# Reading a nanobody interface on DsrE, swap by swap

This site on the sulfur reduction protein DsrE, from a Nitrospirota bacterium, mixes chemistries. Hydrophobic strand residues lie beside a helix bearing both positive and negative charges, with acidic loops nearby. A binder has to cover the greasy surface without leaving polar groups stripped of water and unpartnered.

Target sequence: MADTILVLIKSNPLESHRPVEAIRIALGFVSGEHAVAVVLLNQAPLLLSDDTEDLIDGDILQKYLPTFKELGQTFFIEENALKAHLPEGSDYTIQTVSFDQIADLVQRAGRFFIF

Starting nanobody: QVQLVESGGGLVQAGGSLRLSCAASGSISKNYVLGWYRQAPGKQREVVATSFTEFFTSYADSVKGRFTISRDNDKNTVDLQMNNLKPEDTADYYCRALQTTLRGGEYDYWGQGTQVTVSS

Here is the predicted structure of the unmutated complex.
């Protein structure tokens, strides 16, 4: 799948700027007409919480997320991370994935990036 | 509401091929994750292949390189091309459509299944 891009976000958005940076970069790939999947691991589902005030660069994040919704992008979330960090769900479209599915997606992607 | 109907199962000799098709009785939006599952007698149902989007798919290790999932959103179908079939592939095969709603819910639809038997 030469034109596919997988953006994995596993860093904690309460402790790192990298998750919000990853969202900005992913949006850039979507604008370039690549097939993009964003996968949220560990604490990264916090990016989709209702209250982002405590997240590093949370104000910047809120500038990017609405464009994802406008573009119809689905966020893929590791099933245990979803239960732990986003149990009430989100206003964004989400789908669950297992670790085994994530591993296969990484193996098959044209390119992948880890944040 | 979505109803899923599988077809294409049957008896085939080892090394042969089958194509399973799953037709949906409603619009399957691009946001549905579509999948094929199988259950052999006495075993738990297992995922075989998943189409997360038109471009992102995943496969169980036991079927990689032999099976291909494809979706056609215009026809409301998801197919499973099964090549180089082995007796271990003998099972009931089920189509699934899953969409997690924006708030706390999900739509999870299963077909009734189609039997695949692979003989030596």
């Amino acid at each position: 799948m030469a034109d596919t891009i997988l953006v994995l976000i596993k860093s904690n958005p309460l402790e790192s700027h990298r998750p919000v940076e990853a969202i900005r970069i992913a949006l850039g790939f979507v604008s370039g007409e690549h097939a993009v999947a964003v996968v949220l691991l560990n604490q990264a589902p916090l990016l989709l919480s209702d209250d982002t005030e405590d997240l590093i660069d949370g104000d910047i994040l809120q500038k990017y997320l609405p464009t994802f919704k406008e573009l119809g992008q689905t966020f893929f979330i590791e099933e245990n991370a979803l239960k732990a960090h986003l149990p009430e769900g989100s206003d964004y479209t989400i789908q669950t994935v297992s670790f085994d599915q994530i591993a296969d997606l990484v193996q098959r992607a044209g390119r992948f990036f880890i944040f | 509401q979505v109803q899923l109907v599988e077809s294409g199962g049957g008896l085939v000799q080892a090394g042969g091929s089958l194509r399973l098709s799953c037709a949906a009785s409603g619009s399957i939006s691009k946001n549905y994750v579509l999948g094929w599952y199988r259950q052999a007698p006495g075993k738990q149902r297992e995922v075989v292949a998943t189409s997360f989007t038109e471009f992102f798919t995943s496969y169980a290790d036991s079927v990689k390189g032999r099976f291909t999932i494809s979706r056609d959103n215009d026809k409301n179908t998801v197919d499973l091309q099964m090549n180089n079939l082995k007796p271990e592939d003998t099972a009931d095969y089920y189509c699934r459509a899953l969409q997690t709603t924006l708030r706390g819910g999900e739509y999870d639809y299963w077909g009734q299944g189609t039997q695949v038997t692979v003989s030596s």

All structures and binding effects here are computed predictions, not experimental measurements. Residues are numbered sequentially along each chain, without an antibody numbering scheme. Every swap is in the nanobody, and each variant is compared with the parent, the best design so far.

At the start, the nanobody's CDR2 loop lies across the target's strands and helix, CDR1 meets target Gln95, and CDR3 reaches the loop around target Ser90.

## Val33Phe + Gln99Leu + Leu102Ala

This variant is predicted to be strongly deleterious. In the parent, Val33 of CDR1 packs against target Gln95, while Gln99 and Leu102 of CDR3 only graze the target. The variant has no reliable modelled pose. Phenylalanine may crowd Gln95, but the three effects cannot be separated.

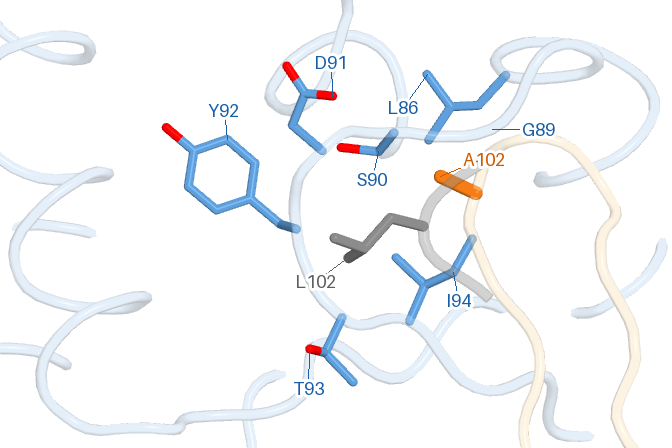
Leu102Ala laid onto the parent's pose near target Ser90, Tyr92 and Thr93, with the old side chain gray, the new one orange and target residues blue. The close-ups each come from a single predicted structure, whose polar contacts are dashed; the discussion ignores those that don't recur across predictions.

## Thr57Ile

Thr57Ile is predicted to be severely damaging. This CDR2 threonine hydrogen-bonds to target Arg108. Isoleucine has no hydroxyl, and offering only hydrocarbon to a charged group may explain why no convincing complex emerges.

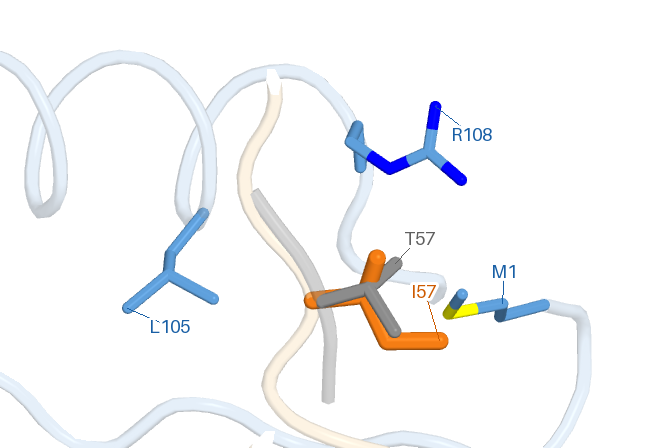
Thr57Ile laid onto the parent's pose near target Leu105 and Arg108.

## Val33Ala + Thr57Glu + Leu102Ile

Together these swaps are predicted to be beneficial, and the variant becomes the parent. Glu57 replaces the hydrogen bond to target Arg108 with a salt bridge and packing. Ala33 only brushes target Gln95, and Ile102 remains peripheral.

Elsewhere, nanobody Phe52 gains contact with target Gln95, Phe56 reaches target Leu6, and Thr100 hydrogen-bonds to target Thr96. The charge pair is an appealing explanation, although no swap is isolated.

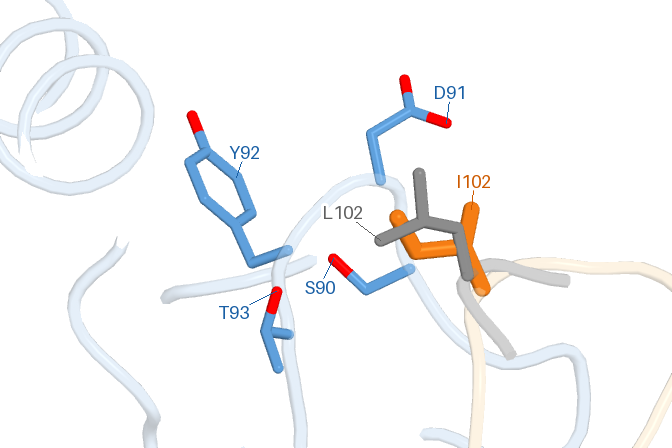
Leu102Ile beside target Ser90, Asp91, Tyr92 and Thr93.

## Phe56Tyr

Adding one hydroxyl through Phe56Tyr is predicted to be highly deleterious, leaving no dependable pose. Phe56 of CDR2 sits in a largely nonpolar patch formed by target Thr4, Leu6, Ala35, Val36, Ala37 and Leu105. The hydroxyl would probably be buried there without a partner.

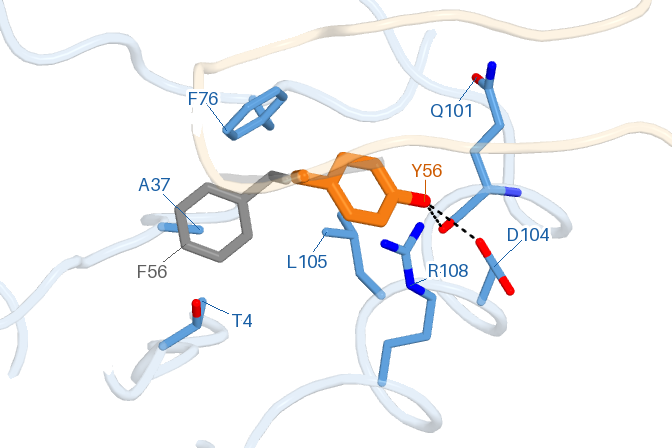
Phe56Tyr with target Thr4, Ala37, Phe76 and Leu105.

## Asn31His + Ala33Thr + Arg103Tyr

This trio is predicted to be very damaging, and its placement is uncertain. In the parent, Asn31 touches target Thr93 and makes a backbone hydrogen bond with target Gln95, which Ala33 skims. Arg103 of CDR3 forms salt bridges with target Asp50 and Asp91. Tyrosine cannot supply that charge, though the CDR1 swaps may also contribute.

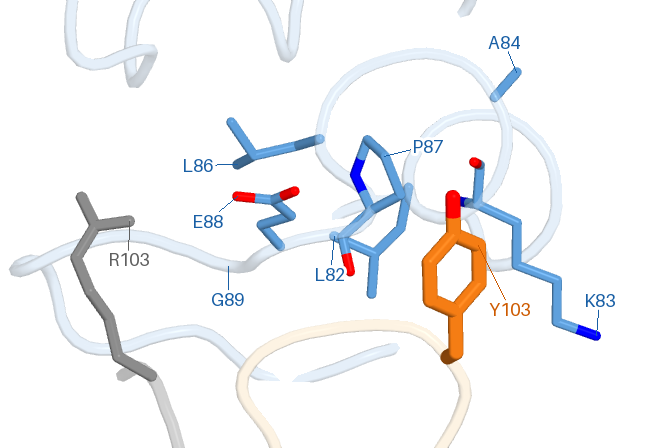
Arg103Tyr laid onto the parent's pose near target Leu86, Pro87, Glu88 and Gly89.

## Glu57Pro + Ser58Tyr + Arg103Ser

The combination is predicted to be strongly deleterious, with no trustworthy pose. It removes the charges that pair Glu57 with target Arg108 and Arg103 with the target's aspartates. It also puts a large ring at Ser58, which fits against target Gln101 and hydrogen-bonds to target Asp104. Any of these could be responsible.

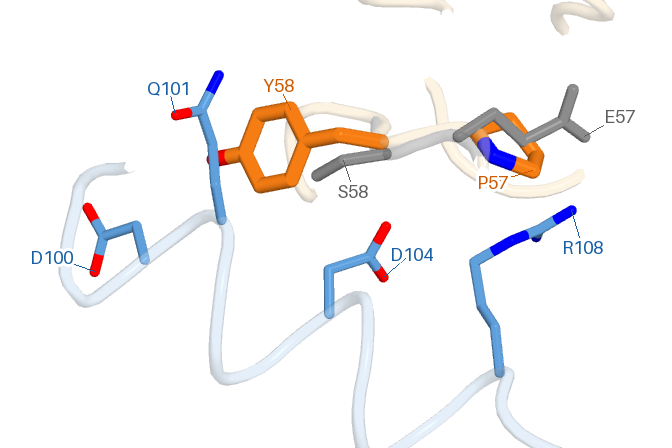
Ser58Tyr and Glu57Pro laid onto the parent's pose near target Gln101, Asp104 and Arg108.

## Ser58Asn

Even alone, Ser58Asn is predicted to be severely damaging, and the complex cannot be modelled reliably. Asparagine can still hydrogen-bond, so polarity seems insufficient. The spot against target Gln101 and Asp104 probably suits serine's short reach and hydroxyl geometry.

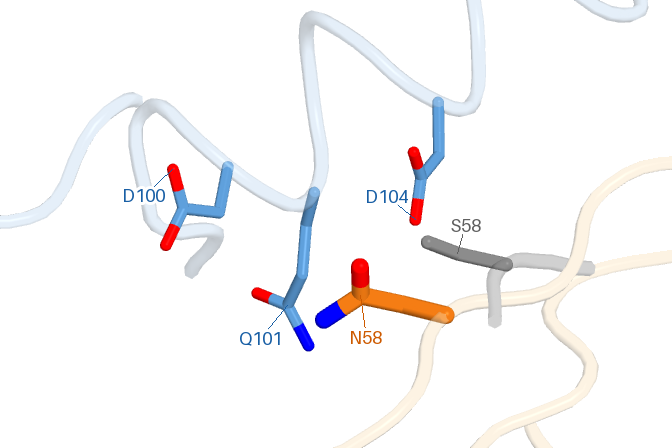
Ser58Asn beside target Asp100, Gln101 and Asp104.

## Thr50Pro

Thr50Pro is predicted to be highly deleterious, yielding no credible pose. Nanobody Thr50, at the base of CDR2, hydrogen-bonds to target Gln101. Proline lacks both the hydroxyl and a backbone NH, so it may distort the loop's support as well as remove that bond.

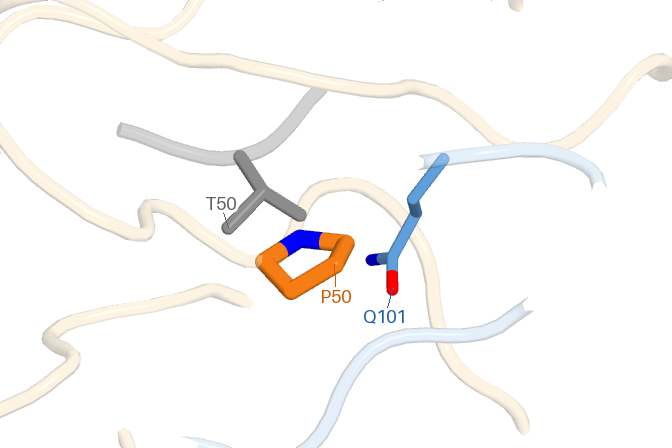
Thr50Pro next to target Gln101.

## Phe56Trp + Ser58Gly + Thr100Ser

These swaps are predicted to be very damaging, and no binding arrangement stands out. Tryptophan enlarges the ring in the nonpolar patch, glycine removes the hydroxyl that bonds to target Asp104, and serine trims the residue bonded to target Thr96. This variant cannot show which matters most.

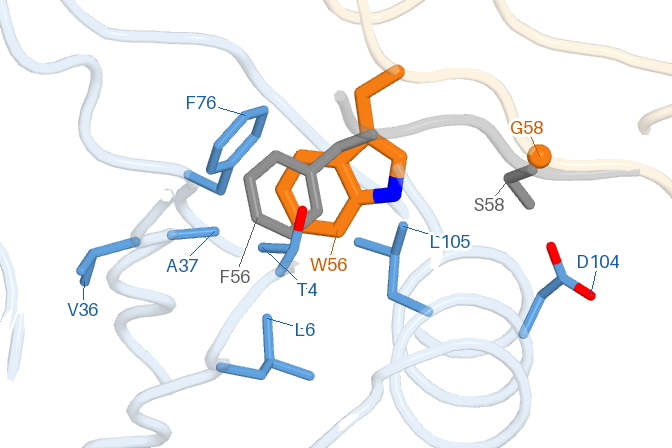
Phe56Trp and Ser58Gly with target Leu6, Ala37, Phe76, Asp104 and Leu105.

## Tyr32Glu + Thr50Asp + Phe52Asp

Introducing these three acids is predicted to be strongly deleterious, with the pose left unresolved. Tyr32 only skims target Gln95 and Thr50 bonds to target Gln101, but Phe52 of CDR2 packs against target Phe76, Gln95, Val97, Gln101 and Leu105. Burying a carboxylate in its place would plausibly be costly.

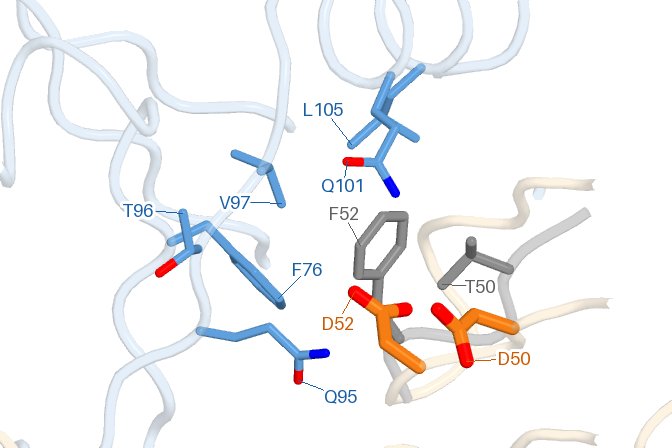
Phe52Asp and Thr50Asp with target Phe76, Val97, Gln101 and Leu105.

## Phe52Asn + Phe55Ala + Arg103Asn

This set is predicted to be severely damaging and again gives no reliable pose. It removes the Phe52 ring, the Phe55 ring resting on target Ala35, and the Arg103 charge. Lost hydrophobic packing is a reasonable suspect, though unproven.

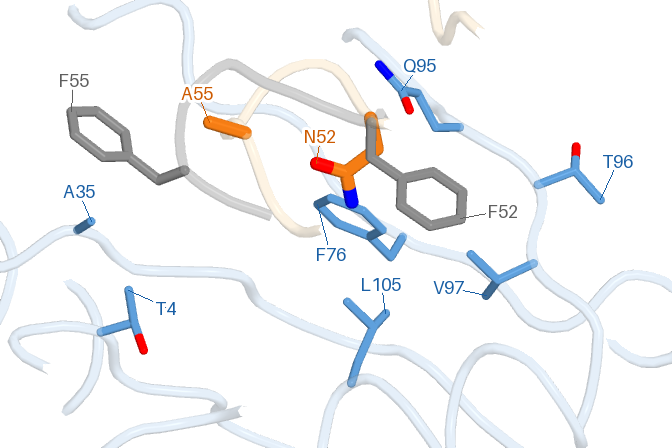
Phe52Asn and Phe55Ala laid onto the parent's pose near target Ala35, Phe76, Val97 and Leu105.

## Tyr32Ile

Tyr32Ile is predicted to be advantageous and is carried forward. Both residues merely graze target Gln95, and neighbouring Asn31 loses its packing on target Thr93. The contacts do not explain the gain, which might come from the shape of CDR1 itself.

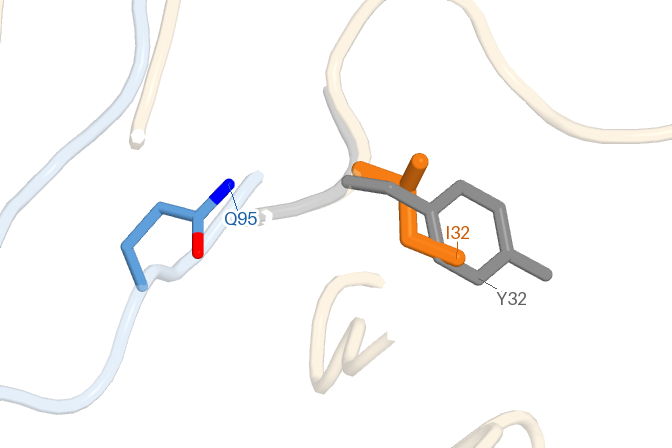
Tyr32Ile near target Gln95.

## Ile32Val + Leu98Phe + Arg103His

This variant is predicted to be neutral, so the parent stays. Val32 and Phe98 lie lightly against target Gln95, while Phe52 loses a backbone hydrogen bond to it. His103 gives up the salt bridge to target Asp50, but keeps hydrogen bonds to the backbone of target Glu88 and Gly89 and adds one to Asp91. The salt bridge thus appears replaceable in this setting.

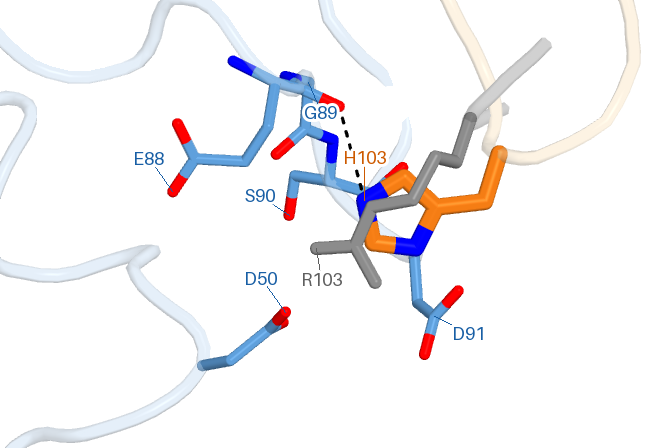
Arg103His with target Asp50, Glu88, Gly89, Ser90 and Asp91.

## Thr100Ser

Thr100Ser is predicted to be tolerated, with no clear gain, and the parent is unchanged. Serine preserves the hydrogen bond to target Thr96, suggesting that threonine's methyl adds little. Nanobody Ser58 also regains its hydrogen bond to target Asp104.

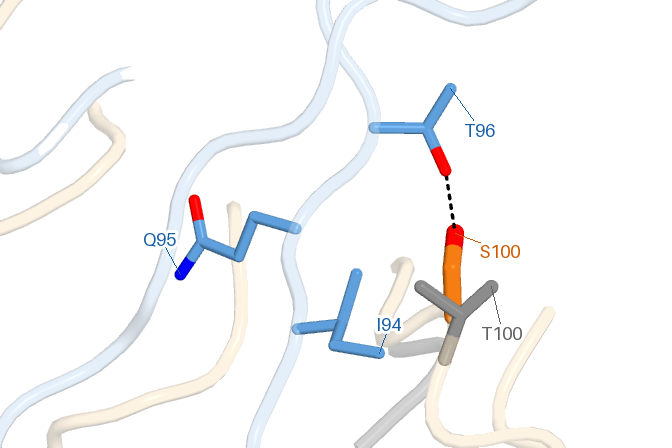
Thr100Ser beside target Ile94, Gln95 and Thr96.

## Tyr59Ala + Leu98Glu + Thr100Ser

The three swaps are predicted to be beneficial, making this the new parent. Ala59 loses tyrosine's packing on target Arg108 but keeps the backbone hydrogen bond to target Asp104, which needs no particular side chain. Glu98 brushes target Gln95, where leucine had no steady contact, and Ser100 still bonds to target Thr96. Since Thr100Ser alone is neutral, the gain probably involves the other two, though the contacts offer no clear reason.

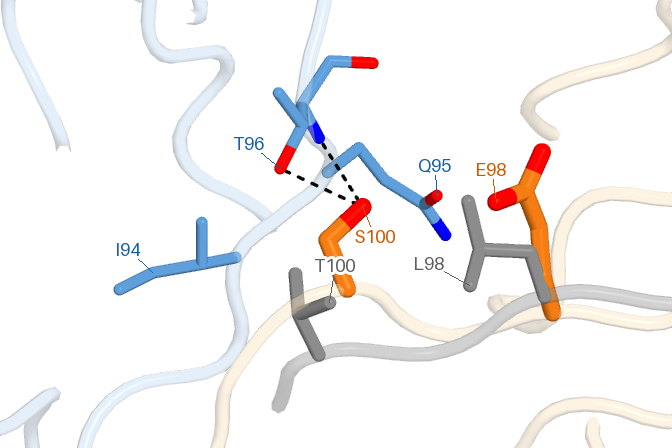
Thr100Ser and Leu98Glu near target Ile94, Gln95 and Thr96.

## Phe52Gln + Ser58Asp + Gln99Asp

This combination is predicted to be highly deleterious, and no pose is well supported. Gln99 has only glancing contacts with target Thr93 and Ile94. The likelier problems are losing Phe52's hydrophobic packing and placing Asp58 against target Asp104, where like charges would repel.

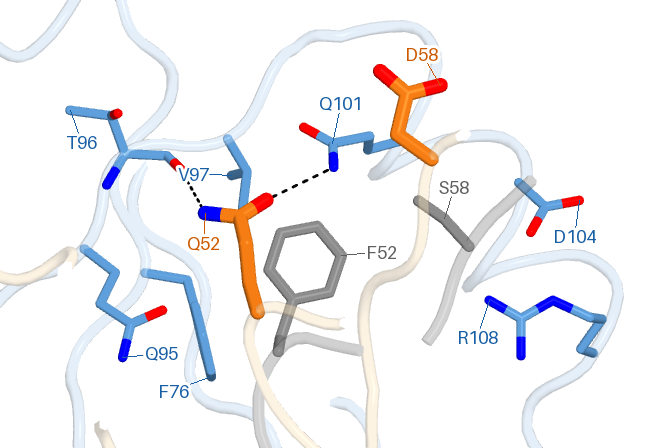
Phe52Gln and Ser58Asp with target Phe76, Val97, Gln101 and Asp104.

## Arg103Thr

Arg103Thr is predicted to be deleterious, although the complex still forms in the model. Threonine hydrogen-bonds to target Ser90 and Asp91 but loses the Asp50 salt bridge and the contacts with Gly89. The neutral histidine variant also lacks that bridge yet holds Gly89, so reach along this target loop may matter as much as charge.

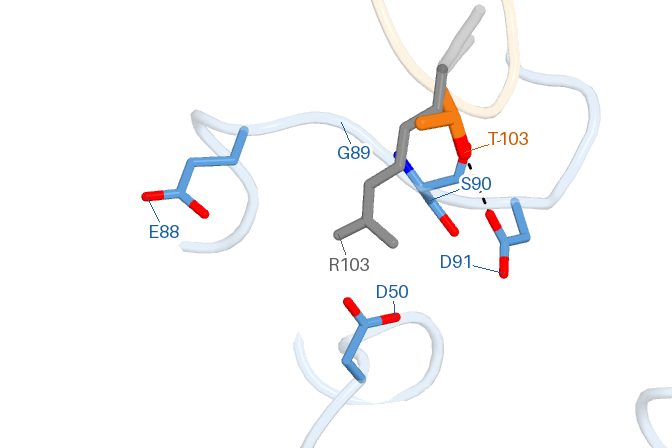
Arg103Thr with target Asp50, Gly89, Ser90 and Asp91.

## Phe55Tyr + Phe56Trp + Glu57Arg

These CDR2 swaps are predicted to be damaging, but a pose survives. Tyr55 still rests on target Ala35, and Trp56 occupies the nonpolar patch, extending to target Ile5, Phe76 and Ala109. Arg57 trades the salt bridge with target Arg108 for a backbone hydrogen bond and brings two positive charges together, a plausible cost.

Because tryptophan can be accommodated, tyrosine's trouble at position 56 probably lies in its hydroxyl. It also casts suspicion on Ser58Gly in the earlier tryptophan variant.

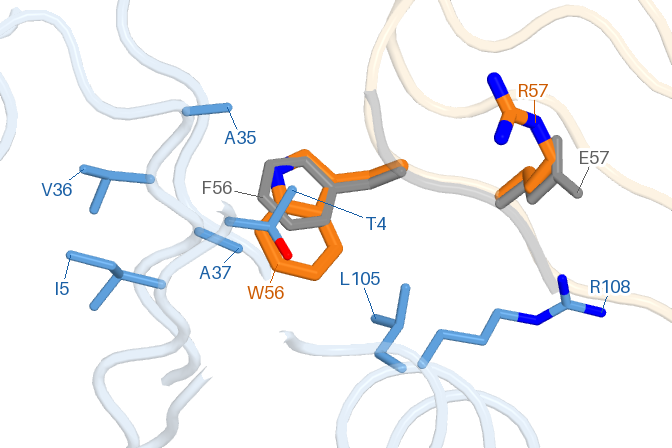
Phe56Trp and Glu57Arg with target Thr4, Ile5, Ala37, Leu105 and Arg108.

## Ile32Asp + Phe52Leu + Glu98Asn

This variant is predicted to be strongly deleterious, with no dependable pose. Ile32 and Glu98 only skim target Gln95, whereas Phe52 covers target Phe76, Val97, Gln101 and Leu105. Leucine may not match a flat ring there, but position 32 can matter despite little contact, so the cause remains open.

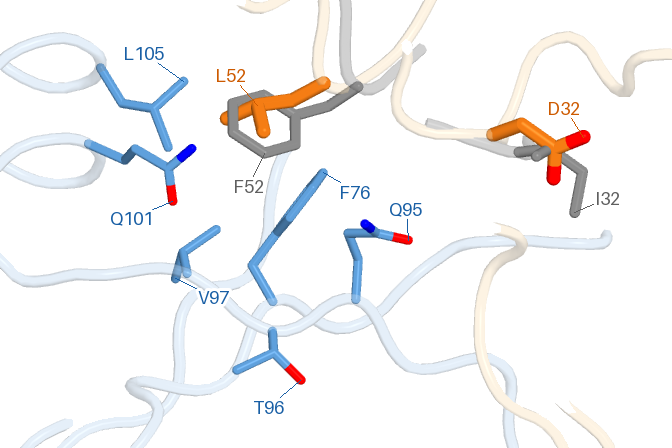
Phe52Leu and Ile32Asp with target Phe76, Gln95, Val97 and Leu105.

## What this target asks of a binder

The best design carries Tyr32Ile + Val33Ala + Thr57Glu + Tyr59Ala + Leu98Glu + Thr100Ser + Leu102Ile. It is predicted to be strongly advantageous relative to the start, with a confidently modelled interface.

Final nanobody: QVQLVESGGGLVQAGGSLRLSCAASGSISKNIALGWYRQAPGKQREVVATSFTEFFESAADSVKGRFTISRDNDKNTVDLQMNNLKPEDTADYYCRAEQSTIRGGEYDYWGQGTQVTVSS

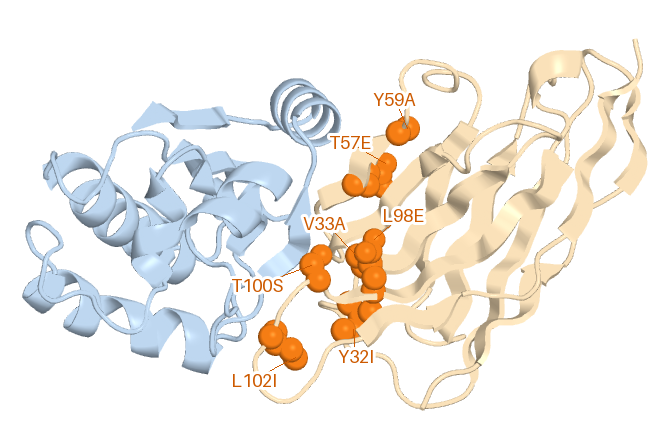
The final complex, with the target pale blue, the nanobody pale orange and side chains that differ from the start as orange spheres.

The predictions favor a hydrophobic CDR2 core: Phe52 against target Phe76, Val97 and Leu105, Phe56 in the patch around target Leu6 and Ala37, and Phe55 on target Ala35. The evidence for Phe52 and Phe55 comes only from combined swaps.

Around that core, they favor polar partners for the target helix: Thr50 near Gln101, Glu57 opposite Arg108, and a small Ser58, the backbone of residue 59 and framework Lys64 at Asp104. In CDR3, position 100 suits a small hydroxyl residue facing target Thr96, and position 103 a hydrogen-bond donor long enough to reach target Gly89. At the rim, isoleucine is preferred to tyrosine at 32.

The predictions argue against a buried hydroxyl at 56, polar replacements at 52, a hydrocarbon or positive side chain at 57, anything larger than serine at 58, proline at 50, and a short side chain at 103.